# Nanobody changes against Escherichia coli peptidyl-prolyl cis-trans isomerase B

The target is peptidyl-prolyl cis-trans isomerase B from Escherichia coli: MVTFHTNHGDIVIKTFDDKAPETVKNFLDYCREGFYNNTIFHRVINGFMIQGGGFEPGMKQKATKEPIKNEANNGLKNTRGTLAMARTQAPHSATAQFFINVVDNDFLNFSGESLQGWGYCVFAEVVDGMDVVDKIKGVATGRSGMHQDVPKEDVIIESVTVSE

The starting nanobody, numbered sequentially rather than by an antibody scheme: EVQLVESGGGLVQAGGSLRLSCAASGFPFRFFIMYWYRQAPGKQRVVVASISSSGDTIYSNSVKGRFTISRDNAKNTVYLQMNSLKPEDTAVYYCARSLAVEIEEVRHWGQGTQVTVSS

Backbone model:
């Protein structure tokens, strides 16, 4: 269990340790190191997803560890309330950034081991605080430098609690 | 399959106008940031304009005030209205979209459309 303590309320997350073992280990390592403390949801699109885990206030990008393999072929689907890893165009390139699906996003699912088919690895789900996620999805957004869909007022993960 | 198909390029005299179109398919278009890039002969591909999912626009300084990016989510199409064209606007123009959820700038590209501005 992981709790994001945000300035909009708590989001409680259950990890899928058996379905995405390397992804979950990587995520929990970042959590336990305090990496996600004082990070923002820097890309928010109502009706799609909220993305965070890579930037501090002021759009200050944090240095990450080595990328991990994509475990999106684990049978889990990008449905409302699930967490998945953000990445580059290379399928095996996720590091720290993640997103929370605010609707079912079937187009993100694994469909084959190709550049367009790898999809995005689901590794966790919200078990409490989906109302907090729903508040965040609707915040006002705009441009910040070269970044778009950035909340005009920071949505901050102030701290992270890992339990069990 | 994701496809981006540019059209509307051609030969035009300086001071003229062109409207480029990019038909998109294979993804839920309305959620993606859409871009126009251009590549002049012997130069690197550079961003010209972008439009966010919410409709916010960004322009390079070289085209600000002359070019307008827009989108029609019902038609899955992004446009570039190019006015007051100059010979230095001569380039292959590429439509691009963001990756769905990216950690660094990544672009899926169309094949491009040639714009040639004669003096």
């Amino acid at each position: 269990m992981v709790t994001f303590h945000t300035n909009h309320g708590d989001i409680v997350i259950k990890t899928f340790d058996d379905k995405a073992p390397e992804t979950v280990k990587n995520f929990l390592d970042y959590c336990r190191e305090g990496f996600y403390n004082n990070t923002i949801f820097h890309r928010v699109i109502n009706g799609f997803m909220i993305q965070g885990g890579g930037f501090e206030p002021g759009m200050k990008q944090k240095a990450t560890k080595e990328p991990i393999k994509n475990e999106a072929n684990n049978g889990l689907k990008n449905t409302r309330g699930t967490l998945a890893m953000a990445r580059t165009q290379a399928p095996h390139s996720a590091t720290a950034q993640f997103f929370i699906n605010v609707v079912d996003n079937d187009f993100l699912n694994f469909s084959g081991e190709s550049l367009q088919g790898w999809g995005y690895c689901v590794f966790a789900e919200v078990v409490d605080g989906m109302d907090v996620v729903d508040k965040i999805k609707g915040v006002a957004t705009g441009r910040s430098g070269m970044h778009q869909d950035v909340p005009k007022e920071d949505v901050i993960i102030e701290s992270v609690t890992v339990s069990e | 399959e994701v496809q981006l198909v540019e059209s509307g390029g051609g030969l035009v005299q300086a001071g003229g106008s062109l409207r480029l179109s990019c038909a998109a398919s294979g993804f839920p278009f309305r959620f993606f940031i859409m871009y126009w890039y251009r590549q002049a002969p012997g130069k690197q591909r550079v961003v010209v304009a972008s439009i966010s999912s919410s409709g916010d626009t960004i322009y390079s300084n070289s085209v600000k005030g002359r070019f307008t990016i827009s989108r029609d989510n019902a038609k899955n199409t992004v446009y570039l209205q190019m006015n007051s064209l100059k010979p230095e606007d001569t380039a292959v123009y590429y439509c691009a979209r963001s990756l769905a959820v990216e950690i660094e700038e990544v672009r899926h590209w169309g094949q491009g459309t040639q714009v040639t501005v004669s003096s």

All structures and outcomes here are computed predictions that no measurement has verified.

## Trial 1: T57W/V101E

In the binder's CDR2, T57 only grazes target R143, while V101 in CDR3 nestles against target M49, F99 and Y120. With T57W/V101E, the modelled interface deteriorates relative to the starting design.

The variant cannot be placed reliably, so its contacts are unknown. Burying a carboxylate among hydrophobic side chains is a likely cost, although the tryptophan may contribute.

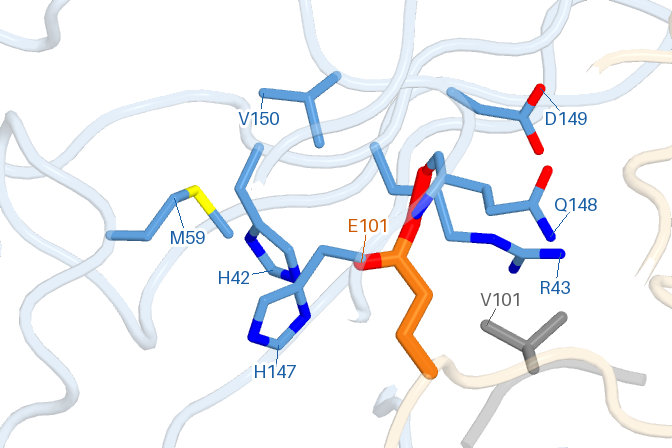
V101E, with the old binder overlaid on the new pose, the old side chain in gray, the new in orange, and target residues including R43, H147 and D149 in blue. Dashes in these pictures mark polar contacts in a single prediction; a bond that most other predictions lack is treated as absent in the text.

## Trial 2: F31Y/V101W

This trial adds a hydroxyl to CDR1's F31, which lies against target G47 and F48, and puts tryptophan in place of the pocket-filling V101. The pair is predicted to be severely damaging.

No trustworthy pose emerges. An indole is plausibly too large for the valine's pocket, though the tyrosine's share cannot be separated.

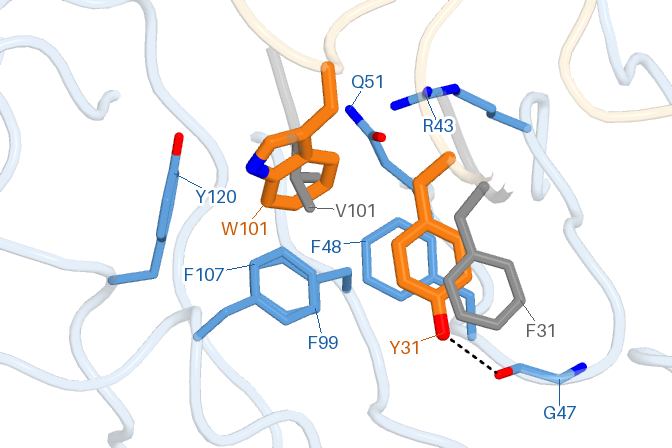
F31Y and V101W, with target G47, F48, F99 and Y120.

## Trial 3: I33A/S50T

Both binder positions address target Q148: I33 in CDR1 leans on it, and S50 in CDR2 hydrogen-bonds to it. Compared with the start, the modelled interface probably deteriorates.

Neither A33 nor T50 keeps a persistent contact. Hydrogen bonds appear elsewhere, to target Y120 and H147, but seem not to repay the looser hold on Q148.

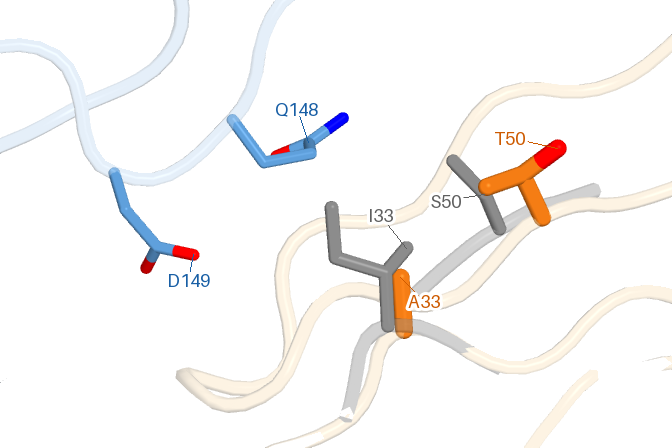
I33A and S50T, with target Q148 and D149.

## Trial 4: D56R/V101F

The binder's D56, which skims target G142, R143 and Q148 from CDR2, reverses its charge, and V101 becomes aromatic beside target M49 and F99. These changes are expected to hurt badly.

The binding geometry is too uncertain to read. The parallel with V101W suggests that the pocket cannot take a ring, but arginine near target R143 could also be repelled.

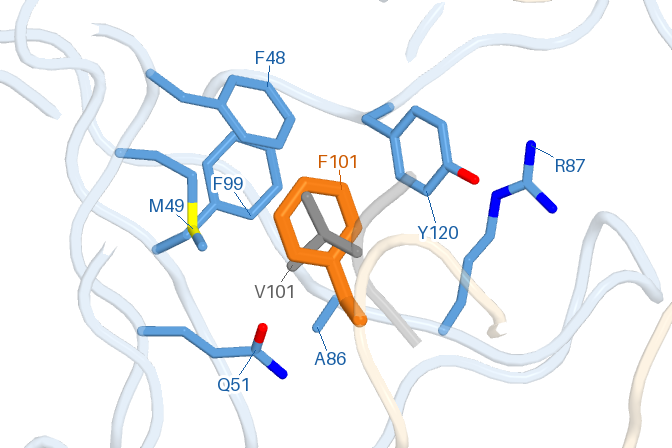
V101F, with target F48, M49, F99 and Y120.

## Trial 5: V101L/V106N

Here the binder's V101 grows by one carbon in its hydrophobic pocket, and V106, resting on target Q89 further along CDR3, turns polar. The combination is predicted to be tolerated without benefit, so the start remains the best design so far.

L101 keeps the valine's partners and also reaches target F48 and L108, while N106 stays against Q89. The pocket apparently accommodates a slightly larger aliphatic group, but extra contacts need not mean a better design.

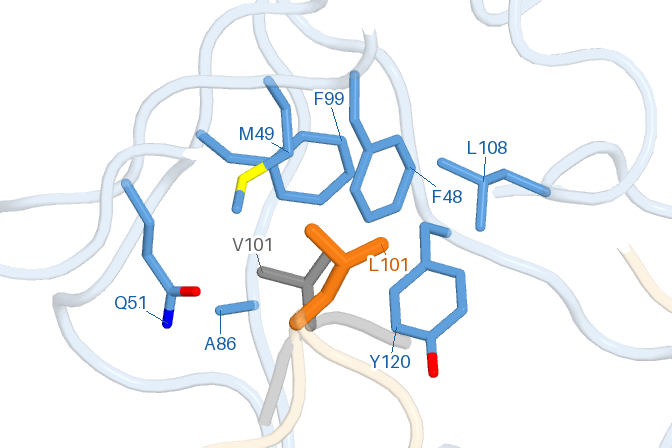
V101L, with target F48, M49, F99, L108 and Y120.

## Trial 6: S52N/I103E

S52 in CDR2 sits against target Q148 and hydrogen-bonds to it. I103 in CDR3 contacts target A86, R87 and Q97, pairing its backbone with that of R87. Replacing both is predicted to be damaging.

Without a dependable pose, I can only infer the cause: glutamate may put charge into a snug site, and asparagine may upset the serine's bonding geometry.

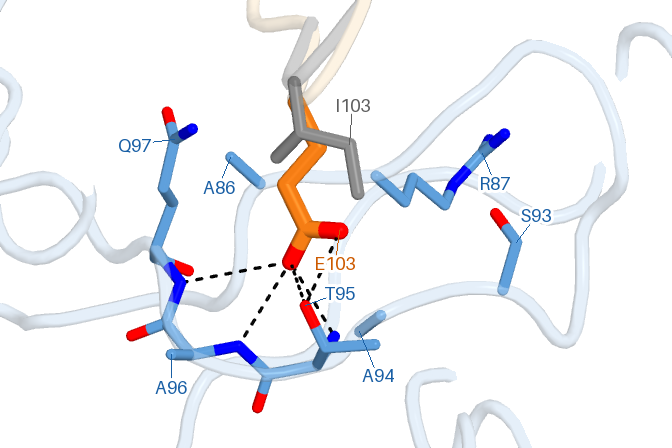
I103E, with target A86, R87 and Q97.

## Trial 7: A100N/E105Y

Within CDR3, A100 makes a backbone hydrogen bond to target R43, and E105 just brushes target M146. The changes are expected to hurt, though with some doubt.

N100 retains that bond, contacts target R43 and I45, and hydrogen-bonds to D149. Y105 bonds to target R43 and lies against H147. This richer network does not explain the outcome.

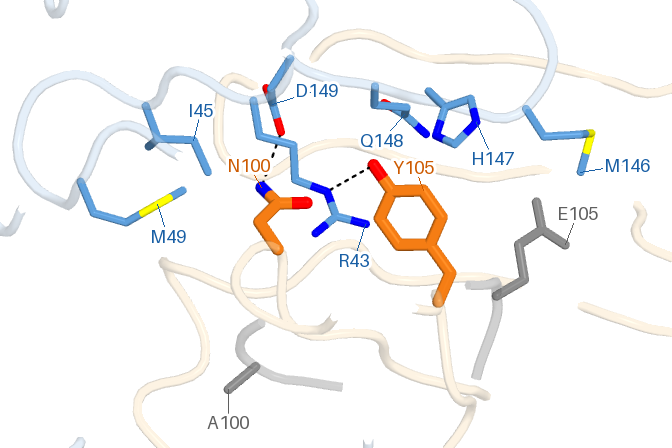
A100N and E105Y, with the old binder overlaid on the new pose, alongside target R43, I45, H147 and D149.

## Trial 8: S53V/R107K

The binder's S53 hydrogen-bonds from CDR2 to target D149, while its R107 in CDR3 has only a glancing contact with target Q89. The modelled interface improves, and S53V/R107K is carried forward as the best design so far.

V53 trades the hydrogen bond for packing against target I45, and K107 makes no lasting contact. Binder S52 picks up target D149, and binder F31 and L99 gain target F107 and F48, respectively. Better hydrophobic packing is the likeliest reason, although neither change is tested alone.

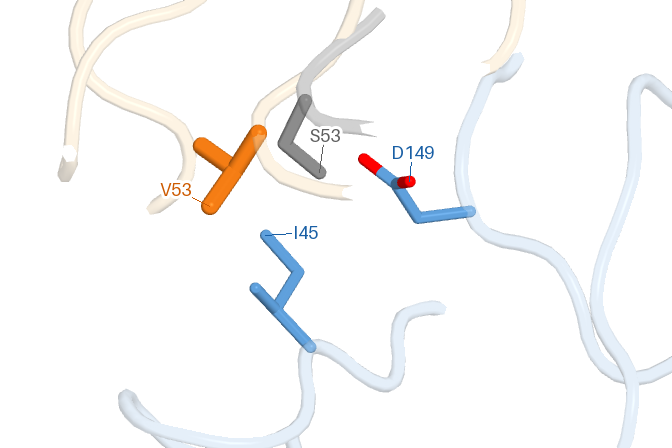
S53V, with target I45 and D149.

## Trial 9: D56Q/I103T

On this new background, the binder's D56 loses its charge at the fringe of target G142, R143 and Q148, and its I103 becomes smaller and more polar beside target A86, R87 and Q97. The modelled interface is essentially no better or worse, and neither change is kept.

Q56 hydrogen-bonds to target T141 and the D149 backbone. T103 preserves the isoleucine's contacts and adds a bond to the target's T88 backbone. However, binder L99 loses target F48 and F107, which may cancel the gains.

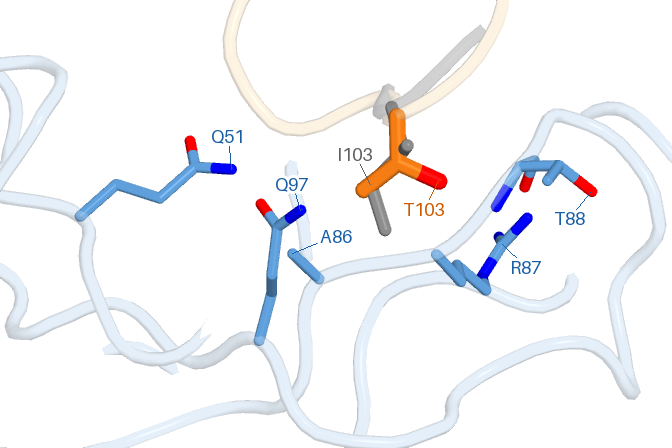
I103T, with target A86, R87, T88 and Q97.

## Trial 10: I33G/L99W

The binder's I33 now only skirts target R43 and Q148, whereas L99 in CDR3 sits among target F48, F107 and Y120. Removing the first side chain and enlarging the second is expected to hurt.

G33 has no stable partner. W99 meets target Q89 and hydrogen-bonds to Y120, giving up the leucine's packing. Tryptophan probably fits that aromatic cluster poorly, and glycine may also loosen CDR1.

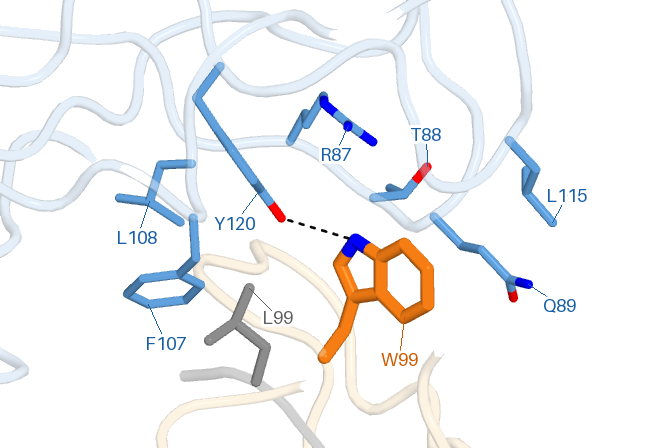
L99W, with target Q89, F107 and Y120.

## Trial 11: I58L/V101L

Leucine replaces both I58, which lies along target R143 and Q148 in CDR2, and V101, the binder's contact with target M49, F99 and Y120. Against the best design so far, the modelled interface deteriorates.

L101 again reaches target F48 and L108, but L58 scarcely meets R143, and binder S50 loses its bond to target Q148. Since V101L is tolerated in trial 5, suspicion falls on the altered branching at 58, although the backgrounds differ.

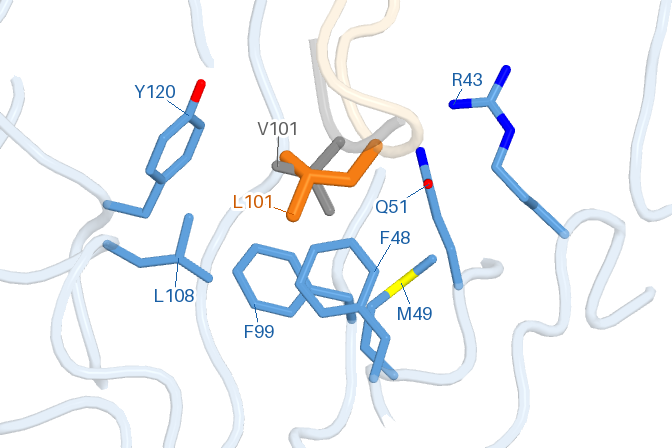
V101L, with target F48, M49, Q51, F99 and L108.

## Trial 12: P28N/S54E

P28 in CDR1 rests against target F107, and S54 in CDR2 hydrogen-bonds to target D149. Changing them together is predicted to be damaging.

N28 still contacts F107, but E54 brings its negative charge close to D149. Repulsion is the natural reading, with the loss of proline's rigidity another possible cost.

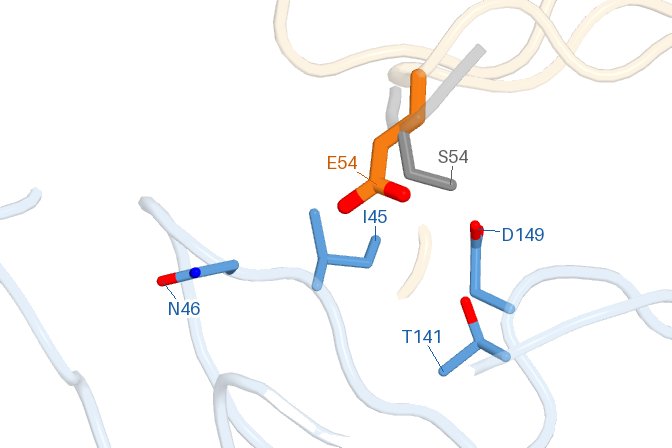
S54E, with target I45, N46, T141 and D149.

## Trial 13: E104G/E105P

Of these neighbouring CDR3 glutamates, E104 touches target T88 and E105 has no consistent partner. Substituting glycine and proline is predicted to be advantageous, and both join S53V/R107K in the best design so far.

Neither new residue engages the target steadily. Binder E102 gains target Q89, while binder S52 loses its bond to D149. The contacts explain little; the pair may favor the bound loop shape, or shedding negative charge may help.

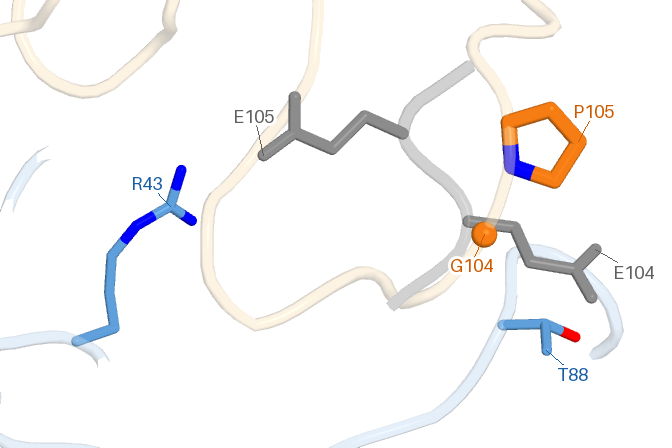
E104G and E105P, with target R43 and T88.

## Trial 14: I51Q/S54N

These CDR2 residues are marginal in the current model, I51 brushing target Q148 and S54 brushing target D149. The two amides are expected to help, and both are carried forward.

Q51 remains peripheral, N54 lightly touches target V44, I45, N46, T141 and D149, and binder S52 regains its bond to D149. A subtly better seating of CDR2 is plausible, but neither change can take the credit alone.

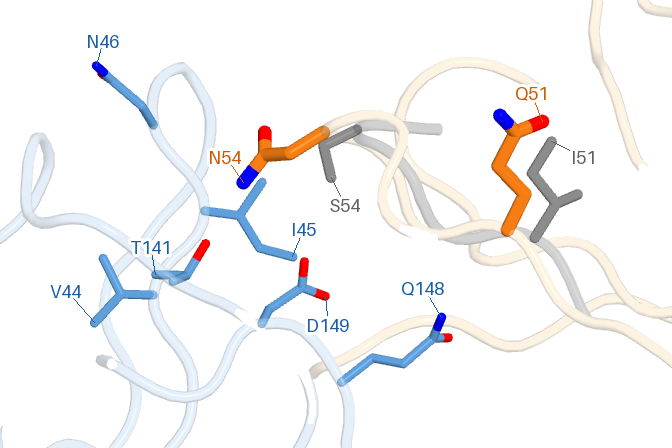
I51Q and S54N, with target I45, N46, Q148 and D149.

## Trial 15: F31H/A100W

The binder's F31 lies against target F48 and F107, and its small A100 is tucked against target R43. With histidine and tryptophan in their places, the modelled interface deteriorates sharply.

No credible arrangement is found for the complex. Tryptophan may crowd R43 and displace CDR3, while histidine offers the aromatic patch a less hydrophobic partner.

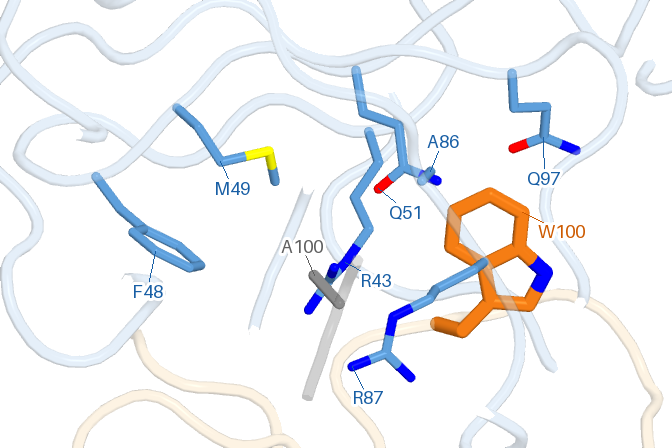
A100W, with target R43, F48, M49 and Q51.

## The final design: I51Q/S53V/S54N/E104G/E105P/R107K

The best design overall comes from trial 14: EVQLVESGGGLVQAGGSLRLSCAASGFPFRFFIMYWYRQAPGKQRVVVASQSVNGDTIYSNSVKGRFTISRDNAKNTVYLQMNSLKPEDTAVYYCARSLAVEIGPVKHWGQGTQVTVSS

It is predicted to be far better than the start, with moderate confidence in its modelled interface.

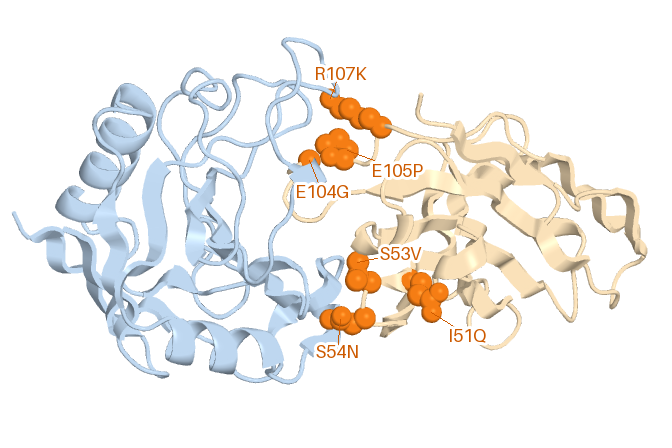
The final complex, with the target in pale blue, the binder in pale orange and the side chains changed from the start as orange spheres.

## What this target wants from a binder

The predictions favor a CDR3 with compact aliphatic side chains: L99 against target F48, F107 and Y120, A100 beside target R43, and V101 in the target's M49/F99/Y120 pocket. Binder I103 pairs its backbone with target R87. Leucine at 101 and threonine at 103 appear tolerable, and glycine–proline is preferred to glutamates at 104–105.

Around this core, the models favor the binder's nonpolar P28 and F31 on the target's F48/F107 patch, and V53 on target I45. Binder S50, S52 and I58 hold target Q148, and neutral polar residues at 52 and 54 suit the surroundings of target D149.

The binder changes to avoid, each inferred from a paired trial, are large aromatics at 99–101, acids at 54, 101 or 103, more polar rings at 31, and substitutions that loosen the hold on target Q148.